Biochemist: What surface does this nanobody cover on its target, a 2Fe-2S iron-sulfur cluster binding domain-containing protein from Bacillales?

Target: MAKIQFQTSGKVVEFEAGVETNLLASAIRNNAELPYKCGGGLCGTCKIHVEEGAENLTKIRKHETHRLTEEQLANGYRLACMSFATGDVKVTWDGNVKVKENAKLKAHWESK

Starting nanobody: EVQLVESGGGLVQAGGSLRLSCVASGIISSMDTMAWYRQPPGNERDWVATILYEFLMYADSVKGRFTVSRDNAKNTLYLQMNSLEPEDTATYYCWDIRNDIWGQGTLVTVSS

Predicted starting complex, target first:
Amino acid sequence: MAKIQFQTSGKVVEFEAGVETNLLASAIRNNAELPYKCGGGLCGTCKIHVEEGAENLTKIRKHETHRLTEEQLANGYRLACMSFATGDVKVTWDGNVKVKENAKLKAHWESK
Amino acid sequence: EVQLVESGGGLVQAGGSLRLSCVASGIISSMDTMAWYRQPPGNERDWVATILYEFLMYADSVKGRFTVSRDNAKNTLYLQMNSLEPEDTATYYCWDIRNDIWGQGTLVTVSS
Repeated sequence: MAKIQFQTSGKVVEFEAGVETNLLASAIRNNAELPYKCGGGLCGTCKIHVEEGAENLTKIRKHETHRLTEEQLANGYRLACMSFATGDVKVTWDGNVKVKENAKLKAHWESK
Repeated sequence: EVQLVESGGGLVQAGGSLRLSCVASGIISSMDTMAWYRQPPGNERDWVATILYEFLMYADSVKGRFTVSRDNAKNTLYLQMNSLEPEDTATYYCWDIRNDIWGQGTLVTVSS
């Protein structure tokens, strides 16, 4: 079994390893609270950051470059609607992660 | 190799209806992650609708008028277009998100 960890909402979805699984569809089906509008790569609302397992995602698509800069792609950003996982992957996005990550960032800054 | 062929375009009067088809050939597992885009004359390609497994998404400009559907047994994606307006005039493309393959398009002209 492989896992998609939607860290921002804390949802973990198990799926059969080696079977391609669309990240956005998985998030919607499992109420992972990933934001989206078009589901087709135009609007960029389903932007995620890949924390781990980028090698287990389908390669970057030309259409993604219309919504994500080369710098963003190099830094691990993808569009969830255009990403299919075949193995373990861990992702975040803006939203509820900002609340959790702000608490972590606040603690981090305070300890530094 | 997956190939997509759109059909069903043509000339129609405003208020009319058309049904577009997109037939996939080659090695394909399903029509579960597909989208319709359109390119009006002299303009960029715009998103129209997405089917992502059980989830259907539509651009605001076509919501309530267009319906996307599929028949996996025939490897065919459909776009039912009702209440057509002259601004719907465009070349319509289907896109296989999983395989990152585009069809060659079918022209829809809506006359006033």

Structural biologist: It covers a helix carrying Ala25 and Arg29, the loop around Cys38, and a patch including Arg61, His63 and Phe84. Numbering is sequential along each chain, without an antibody scheme. All structures and outcomes here are computed, so real binding may differ.

Biochemist: The nanobody's Tyr53, in CDR2, rests against the target's Asn22 and Ala25. What does Tyr53Phe do?

Structural biologist: Predicted affinity is about the same. Phenylalanine keeps Ala25 but leaves Asn22, so the hydroxyl seems dispensable.

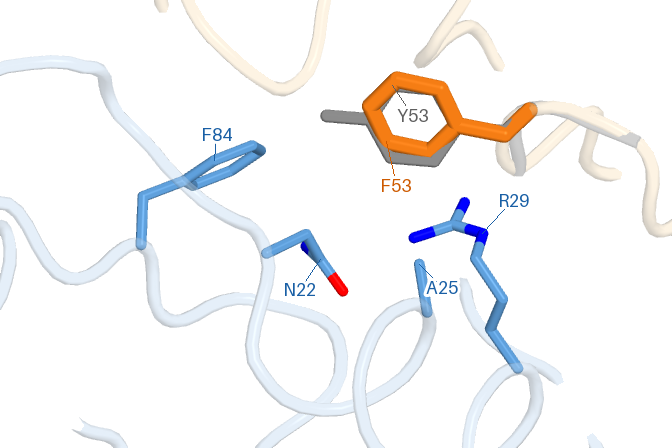
Tyr53Phe near Asn22 and Ala25, with the old side chain gray, the new one orange and target residues blue. Dashes in these pictures mark polar contacts in a single prediction; the text goes by what most predictions agree on, which may be fewer bonds.

Biochemist: And Ile97Leu in CDR3, where isoleucine lies against the target's Phe84?

Structural biologist: There is no real change in predicted affinity. Leucine only grazes Phe84 and nearby target residues, suggesting that this hydrophobic contact contributes little.

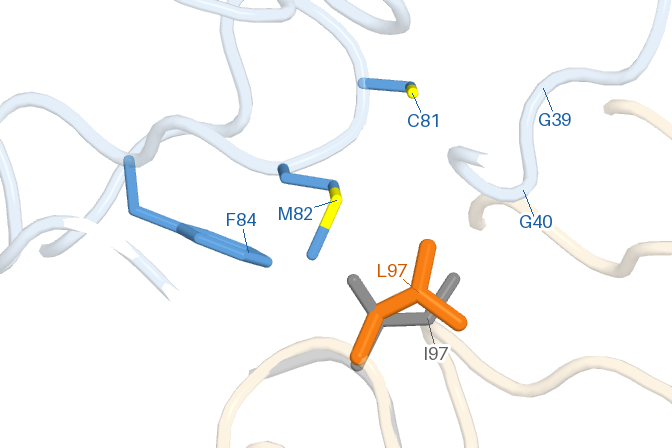
Ile97Leu beside the target's Gly40, Cys81 and Phe84.

Biochemist: Trp95Leu removes a large CDR3 ring touching the target's Gly40, His63 and Met82.

Structural biologist: Predicted affinity holds steady. Leucine reaches only His63, so the ring's bulk appears unnecessary.

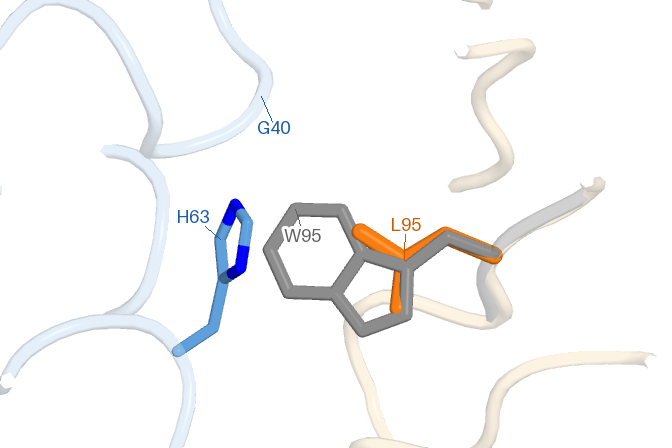
Trp95Leu overlaid near the target's Gly40 and His63.

Biochemist: What about Met57Leu? That CDR2 methionine meets the target's Tyr36 and Gly39.

Structural biologist: Again, predicted affinity hardly moves. Leucine retains Tyr36, and its similar hydrophobic character probably suffices without Gly39.

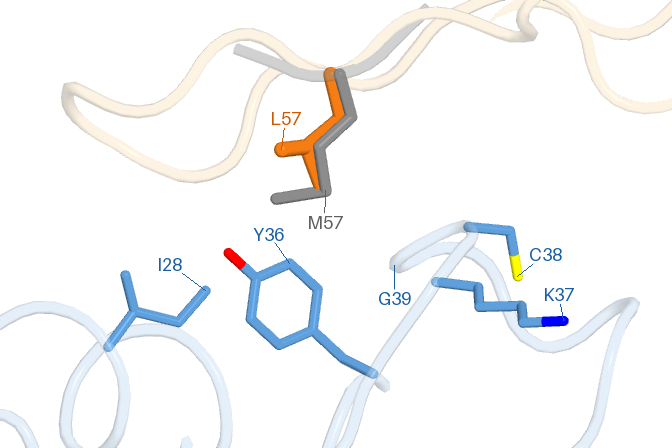
Met57Leu beside the target's Tyr36 and Gly39.

Biochemist: Glu54 in CDR2 forms a salt bridge with the target's Arg29. How does Glu54Arg fare?

Structural biologist: Predicted affinity decreases. Arginine finds no stable partner, and the likely cost is the lost attraction between opposite charges.

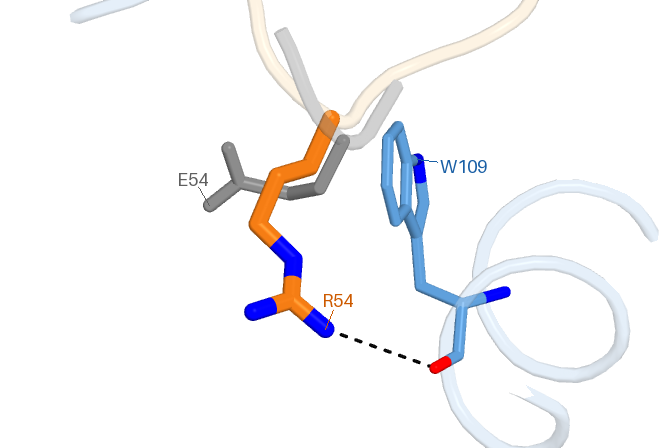
Glu54Arg overlaid near the target's Trp109.

Biochemist: Arg98Lys alters a CDR3 residue that pairs with the target's Glu20, touches Phe84 and hydrogen-bonds to Arg61 through its own backbone.

Structural biologist: Predicted affinity stays level. Lysine, also long and positive, preserves those interactions, although the nanobody's Tyr53 slips off Asn22.

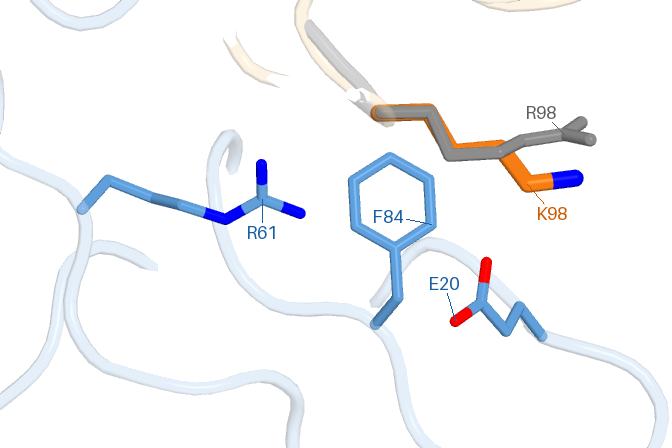
Arg98Lys overlaid near the target's Glu20, Arg61 and Phe84.

Biochemist: Leu52 in CDR2 nestles against the target's Asn22, Leu24 and Ala25. What happens with Leu52Arg?

Structural biologist: Predicted affinity decreases sharply, and the nanobody cannot be placed reliably. A long, charged side chain probably suits this largely nonpolar site poorly.

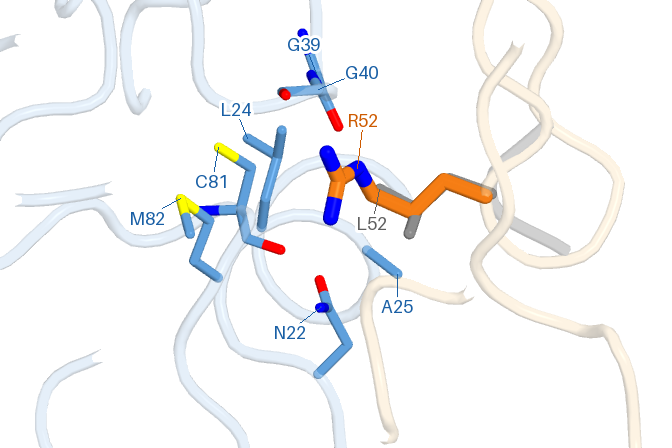
Leu52Arg laid onto the earlier pose, near the target's Asn22, Leu24 and Ala25.

Biochemist: Take Thr50Asn + Phe55Trp + Asp100Tyr. In CDR2, Thr50 touches the target's Gly39 and hydrogen-bonds to its Cys38 backbone, while Phe55 covers Ala25, Ile28 and Arg29. Asp100, in CDR3, contacts Arg61.

Structural biologist: This brings a large decrease in predicted affinity, with no trustworthy binding mode. Every replacement is bigger, so crowding is plausible, but no single mutation can be blamed.

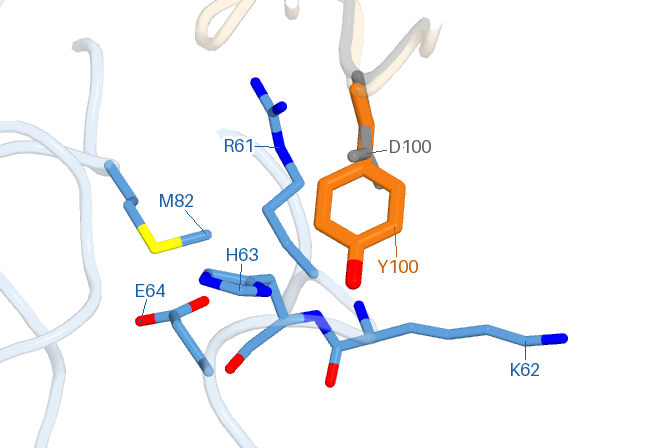
Asp100Tyr laid onto the earlier pose, near the target's Arg61, Lys62 and His63.

Biochemist: What if Glu54Tyr puts an aromatic ring in place of the partner of the target's Arg29?

Structural biologist: Predicted affinity decreases. Tyrosine reaches the target's Trp109, which apparently cannot make up for the salt bridge. Like Glu54Arg, this argues for a negative charge here.

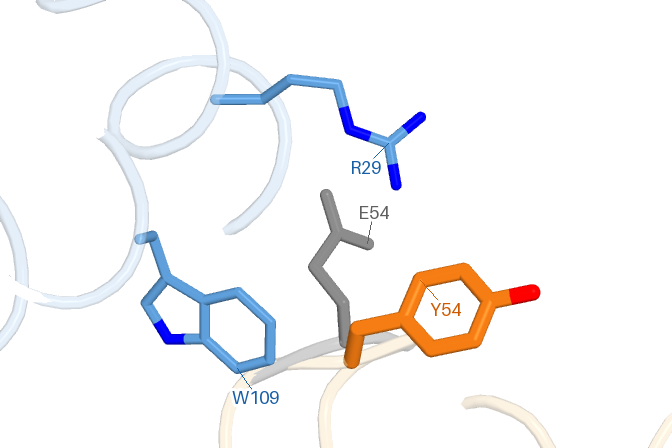
Glu54Tyr overlaid near the target's Arg29 and Trp109.

Biochemist: Leu52Arg + Glu54Thr + Arg98Lys changes the residues facing the target's Leu24, Arg29 and Glu20, respectively.

Structural biologist: The decrease in predicted affinity is steep, and the pose is uncertain. Leu52Arg does that alone and could account for it, leaving the effect of Glu54Thr unknown.

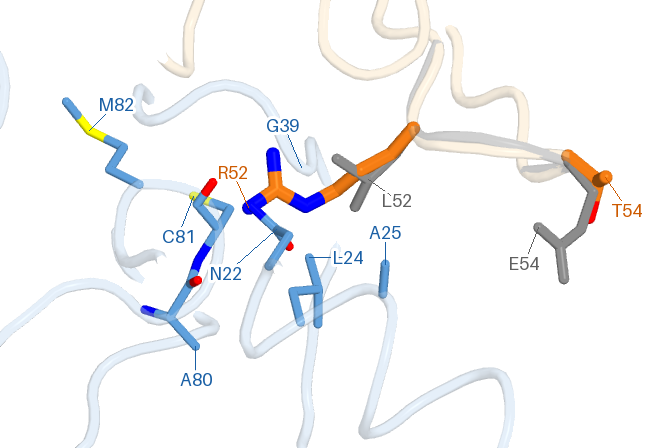
Leu52Arg + Glu54Thr laid onto the earlier pose, near the target's Asn22, Leu24 and Ala25.

Biochemist: In CDR1, Thr33 touches the target's Phe84. Does Thr33Lys matter?

Structural biologist: Predicted affinity is essentially unchanged. Lysine also touches Phe84, perhaps through its hydrocarbon stem. The nanobody's Arg98 now sits near the target's similarly charged Arg61, without an evident net penalty.

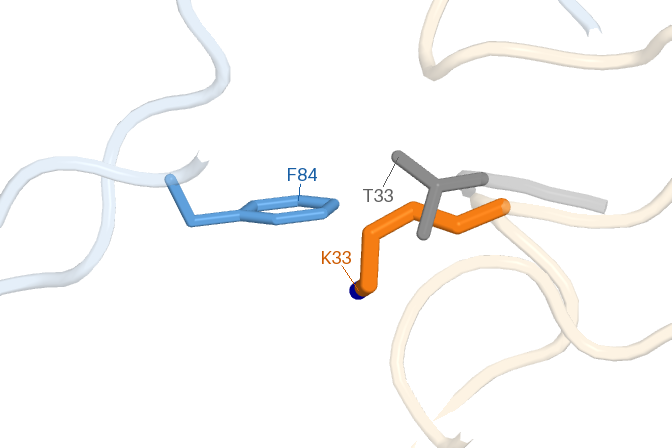
Thr33Lys beside the target's Phe84.

Biochemist: Consider Thr50Val + Leu52Asn + Arg98Lys, at the contacts with the target's Cys38 backbone, Leu24 and Glu20.

Structural biologist: Predicted affinity decreases greatly, and no dependable pose emerges. Arg98Lys is neutral alone, so suspicion falls on the missing hydroxyl at 50, the polar residue at 52, or both.

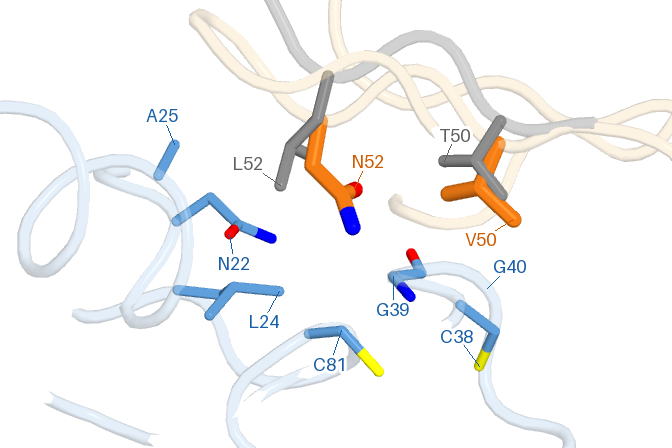
Thr50Val + Leu52Asn laid onto the earlier pose, near the target's Leu24, Cys38 and Gly39.

Biochemist: And Leu52Met alone, where leucine meets the target's Asn22, Leu24 and Ala25?

Structural biologist: Predicted affinity is comparable, so the starting nanobody remains the running best. Methionine keeps the same neighbors, suggesting that nonpolar character matters more than exact shape.

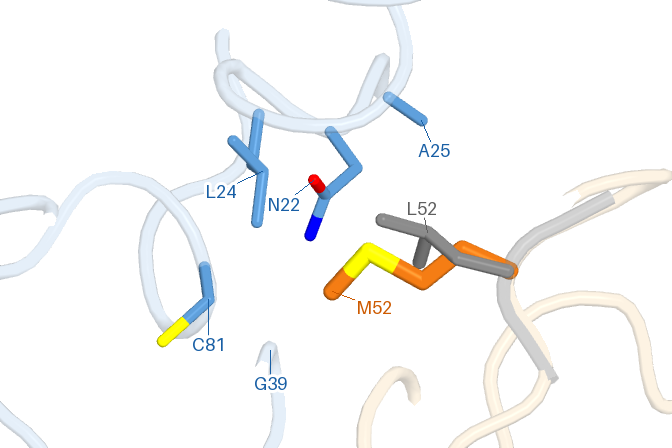
Leu52Met overlaid near the target's Asn22, Leu24 and Ala25.

Biochemist: Tyr53Val shrinks the side chain that contacts the target's Asn22 and Ala25.

Structural biologist: Predicted affinity increases, making this mutant the running best. Valine retains only Ala25, the pose shifts, and the nanobody's Trp95 leaves the target's Gly40. Phenylalanine keeps Ala25 too, so contacts do not explain the gain; a smaller residue may let the nanobody settle differently.

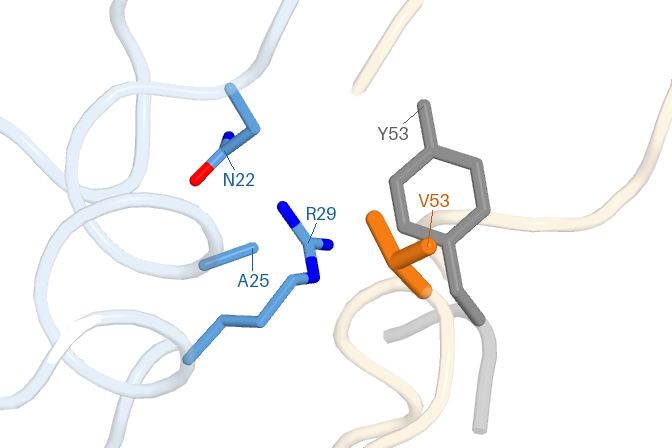
Tyr53Val overlaid near the target's Asn22, Ala25 and Arg29.

Biochemist: With Val53 in place, Ile97 just brushes the target's Gly39, Gly40, Arg61, Cys81 and Met82. What does Ile97Asn do?

Structural biologist: It increases predicted affinity and joins the running best. Asparagine hydrogen-bonds to Arg61 through both side chain and backbone, bonds to the Cys81 backbone, and touches Phe84. Its amide probably satisfies polar groups that neither isoleucine nor leucine can. Elsewhere, the nanobody's Trp95 regains Gly40 and its Leu56 meets the target's Ala107.

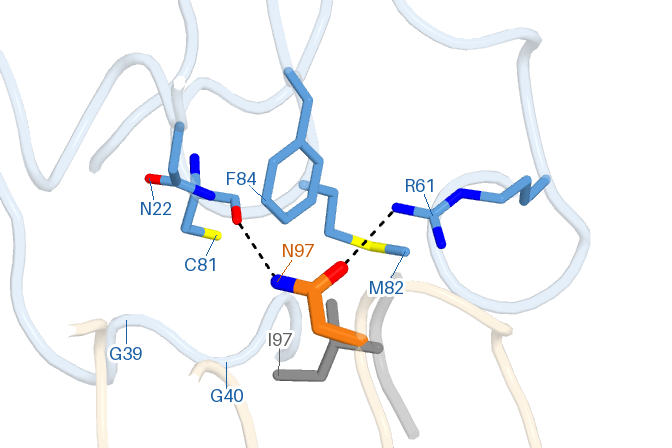
Ile97Asn among the target's Arg61, Cys81 and Phe84.

Biochemist: On that background, take Trp95Leu + Arg98Leu + Asp100Ser. Trp95 touches the target's Gly40, His63 and Met82, and Arg98 engages Glu20, Arg61 and Phe84. Asp100 now lies against Arg61 and His63, hydrogen-bonding to the Lys62 and His63 backbone.

Structural biologist: Predicted affinity increases, and all three enter the running best. Leu95 skims the target's Leu42 and His63, Leu98 gives up the salt bridge and lies against Arg61, Met82 and Phe84, and Ser100 touches Lys62 and hydrogen-bonds to His63. The nanobody's Asn97 gains Gly40 and His63, while its Thr33 loses Phe84 and its Tyr37 loses a hydrogen bond to Gly40. CDR3 may simply fit better, but the credit cannot be divided.

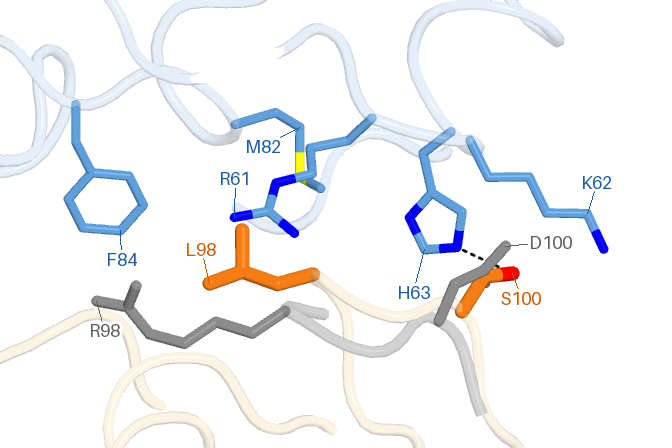
Arg98Leu + Asp100Ser overlaid near the target's Arg61, His63, Met82 and Phe84.

Biochemist: What about Thr50Asp + Glu54Asp + Ser100Tyr, replacing the partners of the target's Cys38 backbone, Arg29 and His63?

Structural biologist: Predicted affinity decreases substantially. Asp54 keeps the salt bridge, Asp50 bonds to the Gly39 and Gly40 backbone instead of Cys38, and Tyr100 reaches the target's His66 but lacks serine's hydrogen bond to His63. Burying a charge at 50 or adding bulk at 100 could be responsible; this mutant cannot separate them.

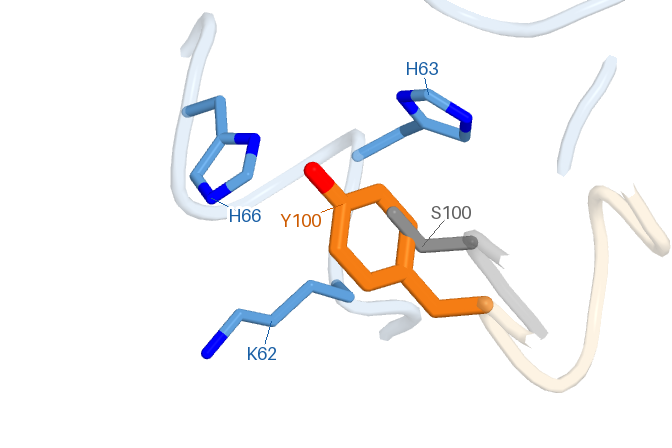
Ser100Tyr beside the target's Lys62, His63 and His66.

Biochemist: Which design comes out best overall?

Structural biologist: The one carrying Tyr53Val + Trp95Leu + Ile97Asn + Arg98Leu + Asp100Ser. Its predicted affinity is far above the start's, and its interface is confidently modelled.

Best nanobody: EVQLVESGGGLVQAGGSLRLSCVASGIISSMDTMAWYRQPPGNERDWVATILVEFLMYADSVKGRFTVSRDNAKNTLYLQMNSLEPEDTATYYCLDNLNSIWGQGTLVTVSS

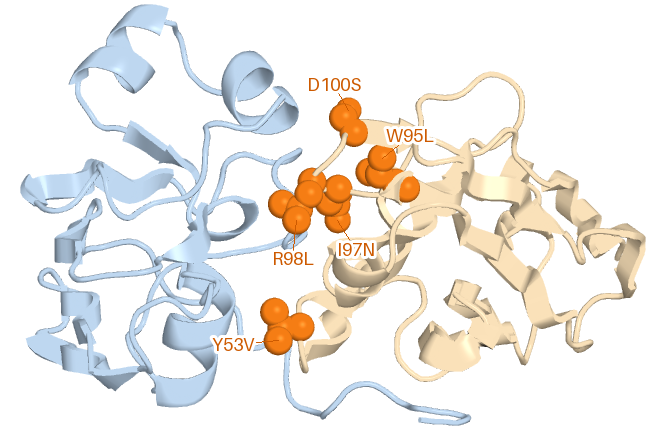
The whole final complex, with the target pale blue, the nanobody pale orange and side chains that differ from the start as orange spheres.

Biochemist: So what does this target want from a binder?

Structural biologist: In CDR2, the predictions favor leucine or methionine at 52 against the target's Leu24 and Ala25, a compact valine at 53, and an acidic residue at 54 facing Arg29. The best design also keeps Phe55 on that helix, Met57 against the target's Tyr36, and Thr50 bonded to the Cys38 backbone.

In CDR3, they favor a small hydrogen-bonding residue, asparagine, at 97. As a group, they also favor leucine at 95, leucine at 98 over the target's Met82 and Phe84, and serine at 100 beside His63.

They argue against arginine at 52 and against giving up the negative charge at 54. Replacing Thr50 or putting tyrosine at 100 also looks risky, though that evidence comes only from combined mutations.